Target, a DNA-binding cold-shock protein: MANQNIGTVKWFNSEKGFGFIQLENEDQEFFVHHSEINSSNYGRATLNDGQKVSFEIGKNDKGPQAKNVRAI

Starting minibinder: MSREEVLEKIREIIYEVFPGKSEEEKEQIYNIAASQVEKGVEIDLEEFRRFVERTKGLSLNVIKNVIGEGLEMSPKEREDMLDEVLRRLLQQ

Computed backbone of the complex, before any changes:
Amino acid sequence: MANQNIGTVKWFNSEKGFGFIQLENEDQEFFVHHSEINSSNYGRATLNDGQKVSFEIGKNDKGPQAKNVRAI
Amino acid sequence: MSREEVLEKIREIIYEVFPGKSEEEKEQIYNIAASQVEKGVEIDLEEFRRFVERTKGLSLNVIKNVIGEGLEMSPKEREDMLDEVLRRLLQQ
């Protein structure tokens, strides 16, 4: 689990397909796009406010963002 | 207007909107927007300025995310996204 971070979904808007994850024990927030949410069923990418998640911090041309987000 | 001229105007806007940020911080924001223009995203400069001005007060990382994601959206969609981001901050 060397590259996994733990956080809590601060909020997620399922209609717009984005939200922010609060990194655990840190005052940092990371944008999450619905396409980065891993789902084992239905392929429907959503998160609930307050949901505990694991995620990777990815670099791209839009700044640091949450990638490979999984409910835990 | 040429791509180079658009990029120069974008840099000017960012430097004007964020005068209190370091040059490094402003360049990070500029690079996000410049990357989208280089990918072929067309930008209305007056609309861009208004959008970026609304991001003042957000953390640097959030500003970069909002601009980067927003430039791939229609003007209405990016304003709706920013409305949501700002509304969530004011819930406190």

Every structure and binding outcome described here is a computed prediction, with no affinity measurement behind it.

## Round 1: Three glutamates

The edits E69K, E72A and E84N were together predicted to weaken binding greatly. In the starting binder, Glu69 and Glu72 formed salt bridges with the target's Lys62, while Glu84 hydrogen-bonded to the target's Asn13. The variant could not be placed reliably. Replacing the acids around that lysine with a positive charge and a methyl group may have been costly, but no edit was isolated.

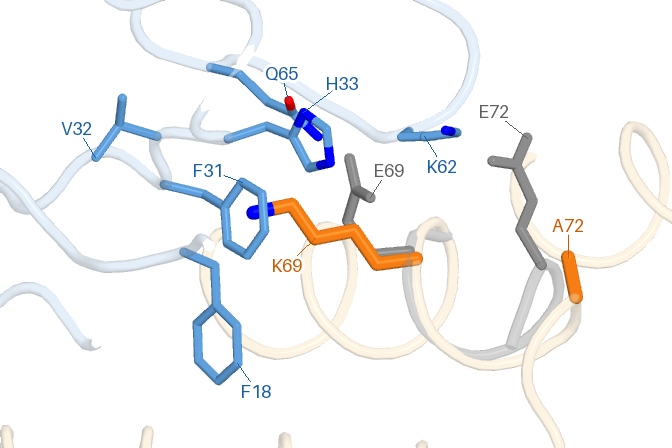
E69K and E72A, laid onto the earlier pose near target Phe31, Lys62 and Gln65, with old side chains gray, new ones orange and target residues blue. These views use one predicted model apiece and draw its polar contacts as dashes; a bond that most other predictions lack is treated as absent in the text.

## Round 2: Position 81

M81F was predicted to strengthen binding and became the running best. The binder's Met81, on helix 5, had reached the target's Phe18, whereas Phe81 met both Phe18 and Phe31. A rigid, nonpolar ring probably covered these exposed strand aromatics better than a flexible methionine.

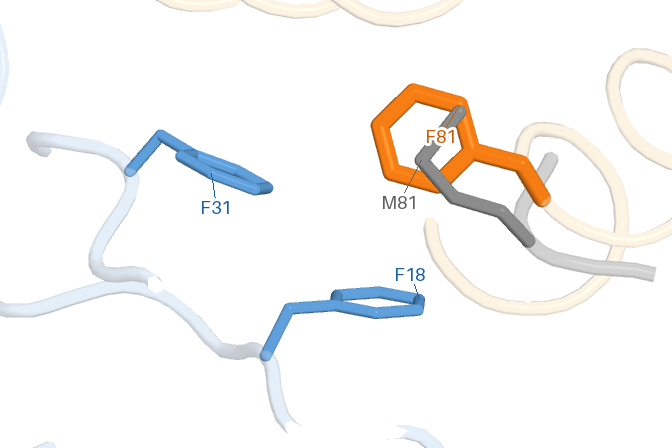
M81F beside target Phe18 and Phe31.

## Round 3: Position 65

With N65A, predicted binding weakened. The binder's Asn65, on helix 4, had lain against the target's Phe20 and Phe31 while hydrogen-bonding to the backbone of target Phe31, Lys62 and Pro64. Alanine still touched the rings, but a methyl group cannot form those bonds, which likely explains the loss.

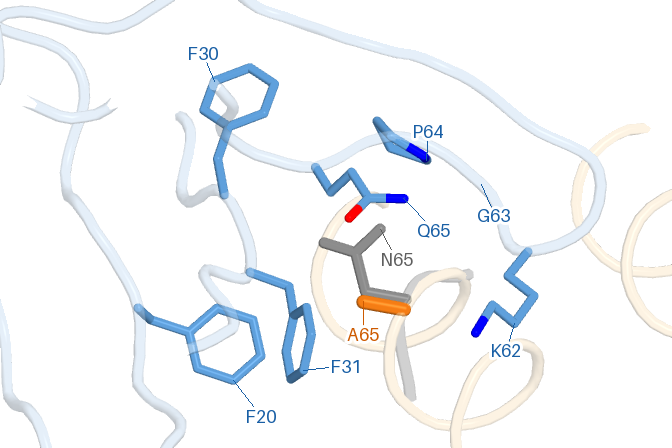
N65A among target Phe20, Phe31, Lys62 and Pro64.

## Round 4: Positions 62, 80 and 81

Combining V62A, D80V and F81Y was predicted to weaken binding. The binder's Val62 had rested on the target's Phe20, which alanine only grazed, and Tyr81 kept target Phe18 but lost Phe31. Binder position 80 stayed peripheral. Thinner coverage of the aromatic surface was a plausible cause.

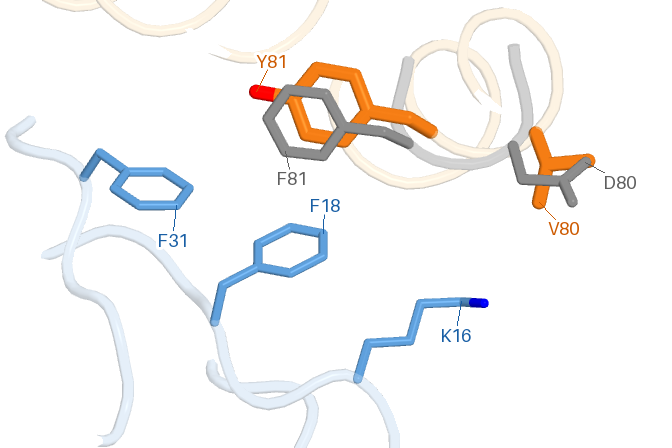
F81Y and D80V near target Lys16, Phe18 and Phe31.

## Round 5: Positions 72, 84 and 88

E72F, E84Q and R88L brought a large drop in predicted binding. The replacements still touched the target, but the salt bridges from binder Glu72, Glu84 and Arg88 to target Lys62, Lys16 and Asp49, respectively, disappeared. This suggested that shape alone could not replace charge pairing here, without showing which pair mattered most.

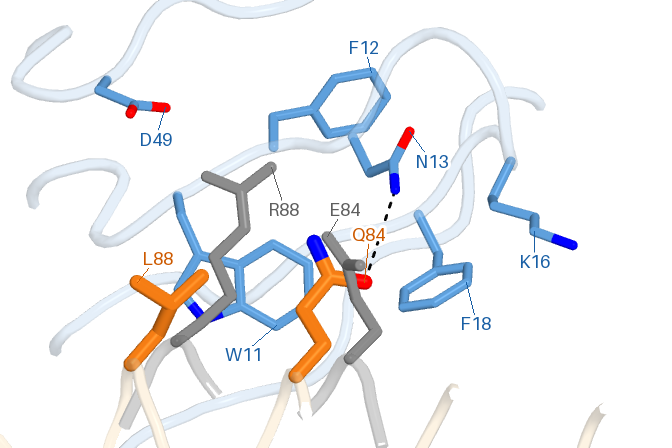
E84Q and R88L near target Trp11, Asn13, Lys16 and Asp49.

## Round 6: Positions 35, 61 and 65

S35K, N61H and N65M were predicted to weaken binding severely, and no dependable complex emerged. The binder's Ser35 had been marginal, but its Asn61 and Asn65 had both hydrogen-bonded to the target backbone. Methionine lacks the amide for that job, and histidine presents its polar atoms differently, so these anchors may have been lost.

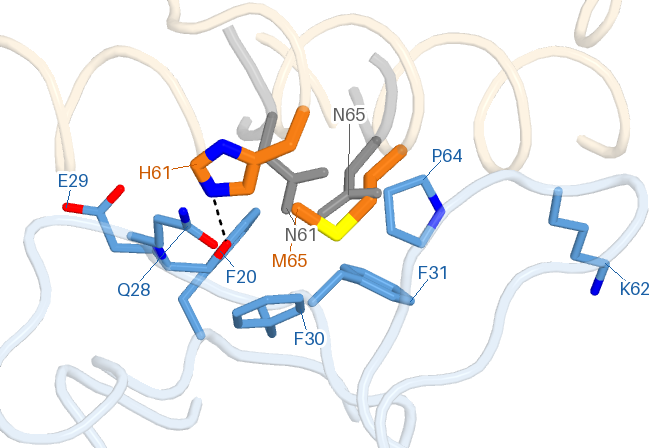
N65M and N61H near target Glu29, Phe31, Lys62 and Pro64.

## Round 7: Positions 64, 69 and 81

Binding was predicted to weaken with K64Q, E69Q and F81W. The binder's Gln64 gained contact with target Pro64, and its larger Trp81 spanned target Phe18, Phe20 and Phe31. However, binder Gln69 lost the salt bridge to target Lys62 and the hydrogen bond to Gln65. Any benefit from the added contacts did not offset the losses.

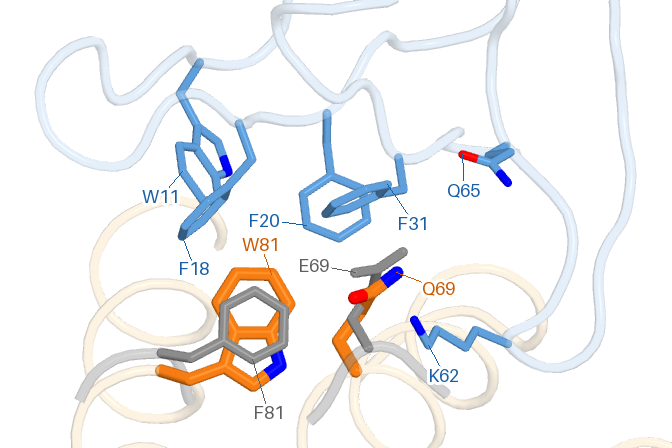
E69Q and F81W near target Phe18, Phe20, Phe31 and Lys62.

## Round 8: Position 69

E69Q on its own was also predicted to weaken binding. Glutamine stayed against the target's Phe31 and Lys62 but gave up glutamate's polar interactions, and the binder's Asn65 lost its hydrogen bonds to the backbone of those same residues. The amide apparently offered little in exchange. This edit could account for the previous result, leaving the value of tryptophan unsettled.

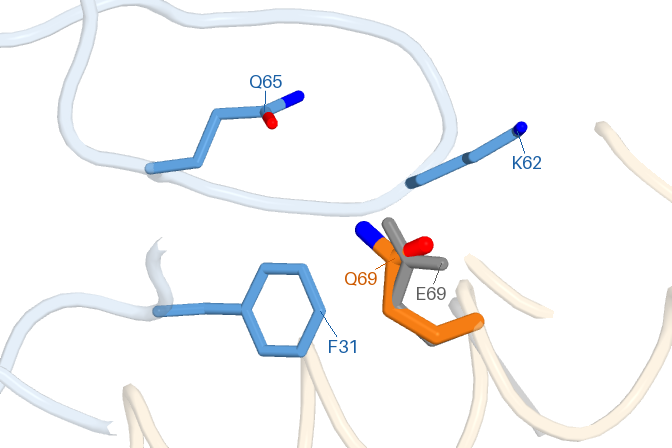
E69Q beside target Phe31, Lys62 and Gln65.

## Round 9: Positions 35, 69 and 84

The set S35T, E69R and E84I lowered predicted binding. The binder's Thr35 reached target Asp61, and Arg69 preserved the hydrogen bond to target Gln65, though it brought positive charge next to Lys62. Binder Ile84 retained nonpolar contacts but could not bond to target Asn13 or Lys16. Either lost acid might have contributed.

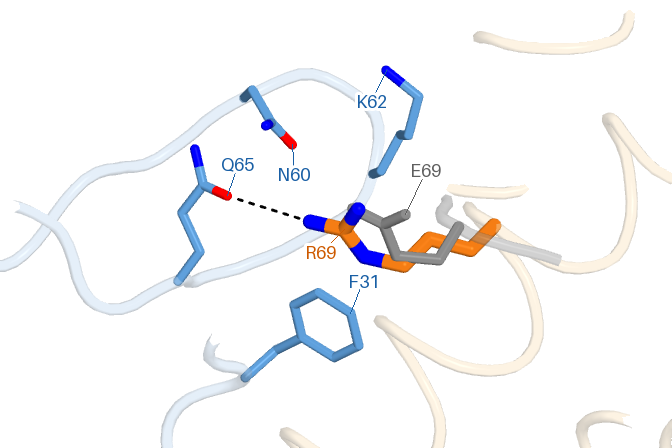
E69R near target Phe31, Asn60, Lys62 and Gln65.

## Round 10: Positions 35, 69 and 81

Together, S35R, E69Q and F81Y were predicted to weaken binding sharply. The model found no trustworthy placement, so the new contacts could not be read. E69Q alone had cost less, implying a further penalty from the binder's long Arg35 near target Asp61, its Tyr81 at the aromatic surface, or both.

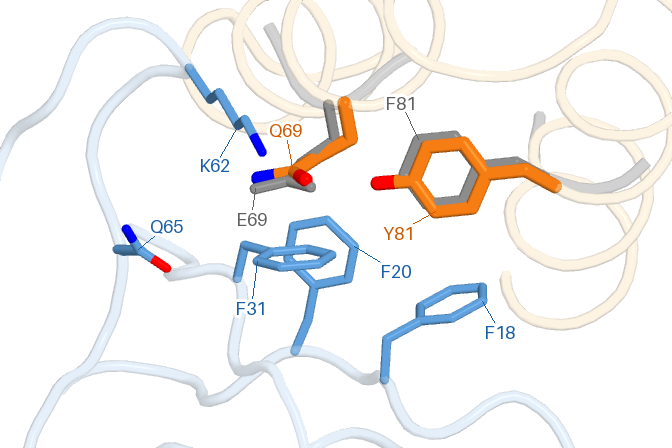
E69Q and F81Y near target Phe18, Phe31, Lys62 and Gln65.

## Round 11: Positions 43, 69 and 89

I43V, E69L and L89S were together predicted to strengthen binding, and all were carried into the running best. The binder's Leu69 lay against target Phe31 and Lys62 without glutamate's salt bridge or hydrogen bond. Binder Ser89 traded leucine's contacts with target Lys10 and Trp11 for a hydrogen bond to Trp11, while position 43, in a binder loop, had no lasting target contact.

The salt bridge at binder position 69 was therefore dispensable in this combination. Leucine may suit the phenyl ring and the lysine's hydrocarbon stem better than glutamine did, and binder Asn65 now kept its bond to the target's Lys62 backbone. Still, no single edit could be credited.

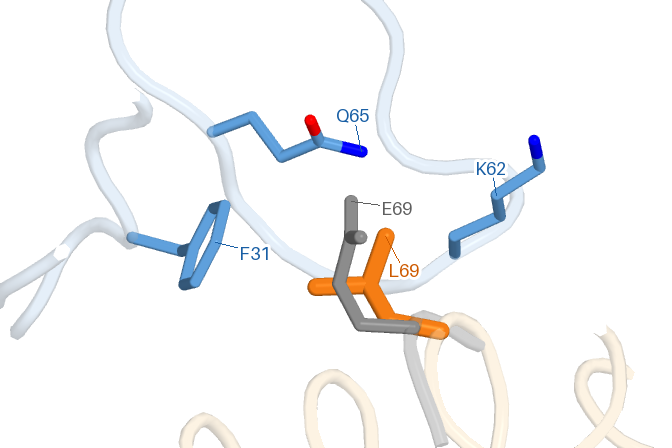
E69L beside target Phe31, Lys62 and Gln65.

## Round 12: Position 65 in the new background

N65A was again predicted to weaken binding. The binder's Asn65 had fitted among target Phe20, Phe31, Gly63 and Pro64, hydrogen-bonding to the backbone of Lys62 and Pro64. Alanine retained only the Phe20 contact. The same result in both backgrounds supported a specific role for the amide.

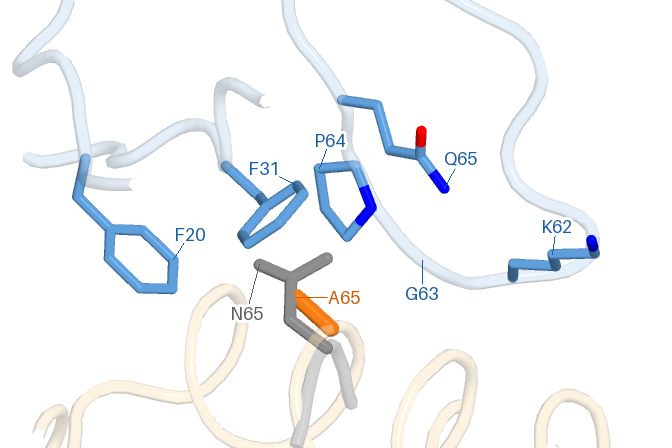
N65A among target Phe20, Phe31, Lys62, Gly63 and Pro64.

## Round 13: Positions 20, 28 and 32

G20E, Q28R and I32V left predicted binding essentially unchanged and were not kept. Binder positions 20 and 28 made no persistent target contact before or after. On helix 2, the shorter Val32 lost target Asp61 but still reached Lys62, a trim that seemed tolerable.

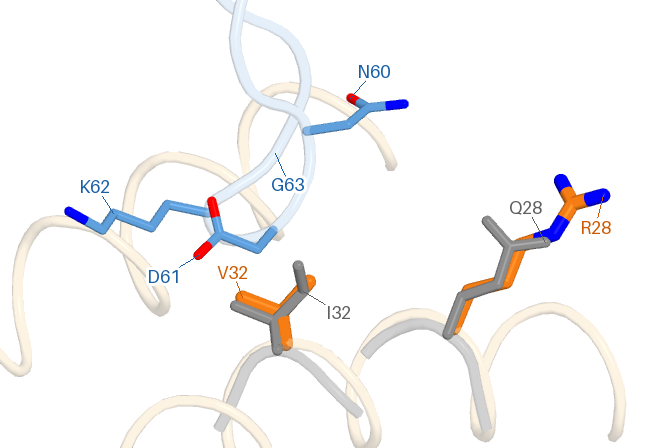
I32V and Q28R with target Asn60, Asp61, Lys62 and Gly63.

## Round 14: Positions 39, 64 and 81

Predicted binding fell steeply with K39N, K64N and F81Y. The binder's Asn39 could not maintain lysine's salt bridge to target Asp61, and Tyr81 once more lost target Phe31. Binder position 64 remained marginal, but neighbouring Asn65 drew away from target Phe20, Gly63 and Pro64. These losses probably added up.

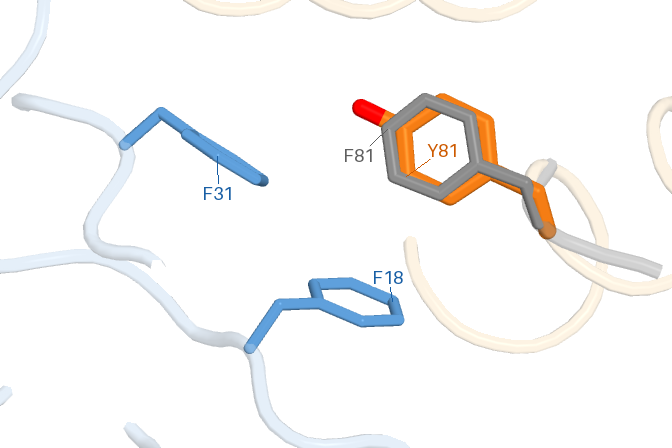
F81Y beside target Phe18 and Phe31.

## Round 15: Positions 32, 65 and 72

I32V, N65L and E72Y were predicted to weaken binding greatly, leaving no credible bound arrangement. Since I32V had been tolerated earlier, suspicion fell on the other edits. The binder's Leu65 resembles asparagine in size but has no side-chain group to bond with the target backbone, and its Tyr72 lacks the charge to pair with target Lys62.

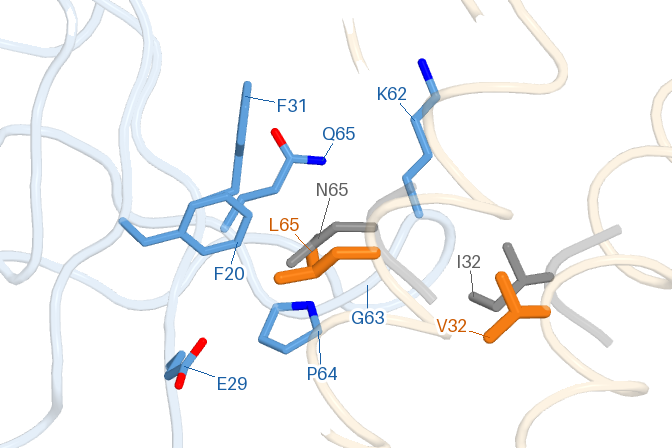
N65L and I32V near target Phe20, Phe31, Lys62 and Pro64.

## Round 16: Positions 32, 36 and 39

For I32V, Q36L and K39L, the prediction was much weaker binding. The binder's Leu39 lost the salt bridge to target Asp61 and made no steady contact instead, while Val32 and Leu36 only skimmed the target's loop. As in round 14, removing binder Lys39 accompanied a large loss, suggesting that its salt bridge outweighed any repulsion from target Lys62.

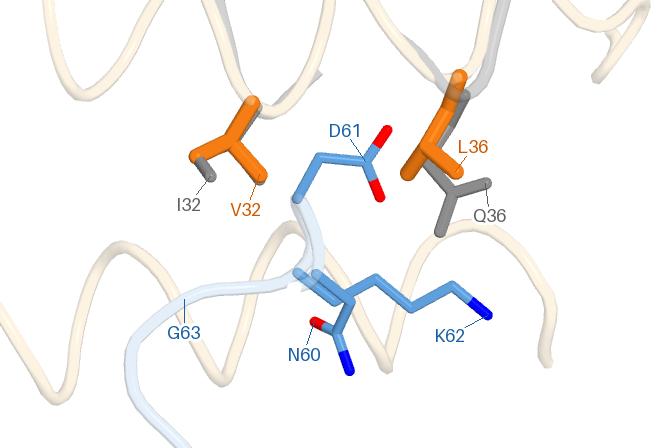
I32V and Q36L near target Asp61 and Lys62.

## Round 17: Position 56

K56R made no appreciable difference to predicted binding and was not retained. Neither side chain at this site on the binder's helix 3 engaged the target consistently, and the charge was conserved.

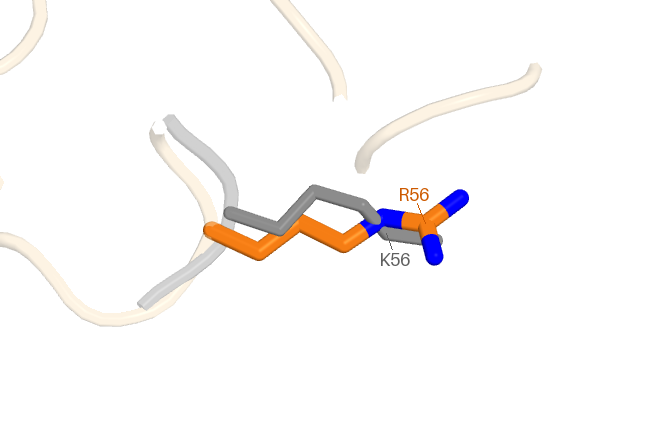
K56R, with no target residue close enough to be drawn.

## Round 18: Positions 62, 64 and 69

V62R, K64Y and L69Y were predicted to weaken binding substantially. The binder's Arg62 gained a salt bridge to target Glu29 but approached the like-charged Lys10. Binder Tyr69 hydrogen-bonded to target Gln65, while Tyr64 remained peripheral. Meanwhile, binder Asn65 lost contact with target Phe20, Gly63 and Pro64, so the bulkier residues may have won polar bonds at the expense of close fit.

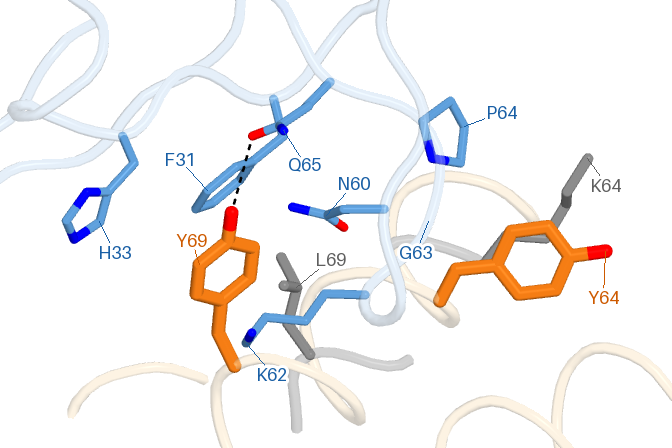
L69Y and K64Y near target Phe31, Lys62, Pro64 and Gln65.

## Round 19: Position 35

After S35A, predicted binding stayed about the same, and the running best stood. The binder's Ser35 had only brushed target Asp61, so losing its hydroxyl apparently cost little.

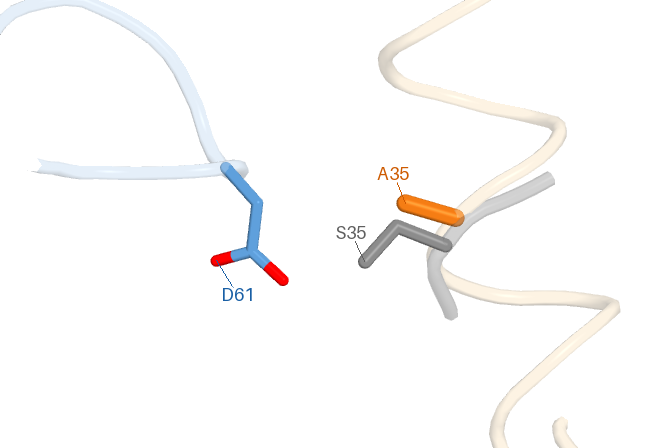
S35A near target Asp61.

## The resulting design

The best design came from round 11 and carried I43V, E69L, M81F and L89S. It had a confidently modelled interface and was predicted to bind far more strongly than the start.

Final sequence: MSREEVLEKIREIIYEVFPGKSEEEKEQIYNIAASQVEKGVEVDLEEFRRFVERTKGLSLNVIKNVIGLGLEMSPKEREDFLDEVLRRSLQQ

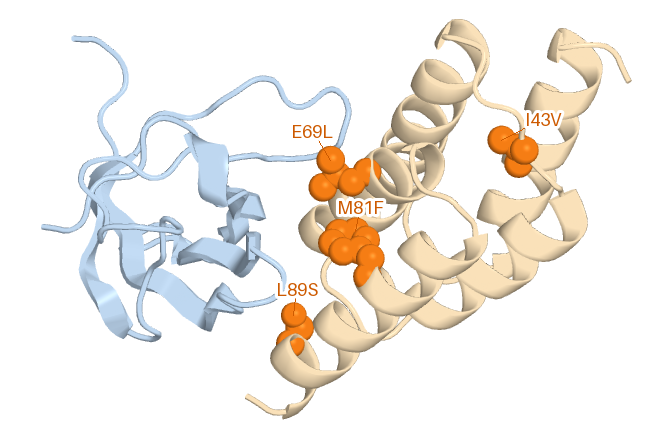
The whole final complex, with the target pale blue, the binder pale orange and side chains that differ from the start as orange spheres.

The predictions favored a binder that covered the target's exposed aromatics with closely fitting nonpolar groups. Binder Phe81, against target Phe18 and Phe31, was the only gain traced to a single edit. Binder Val62 and Val85 covered target Phe20, and Leu69 lay between target Phe31 and Lys62. Within this surface, binder position 65 was best served by asparagine, whose amide reached the backbone of the target's loop.

Around that centre, the predictions favored complementary charges: binder Lys39 with target Asp61, Glu72 with Lys62, and Arg88 with Asp49. Binder Glu84 and Ser89 supplied hydrogen bonds to target Asn13 and Trp11, respectively. The evidence for these positions came from combined edits and was less certain.

The clearest substitutions to avoid were alanine at binder position 65 and glutamine at 69. Stripping the surrounding charges, placing tyrosine at 81, or crowding helix 4 with large side chains also appeared only in designs predicted to bind more weakly. The small changes at binder positions 35 and 56, each tested alone, offered no predicted gain.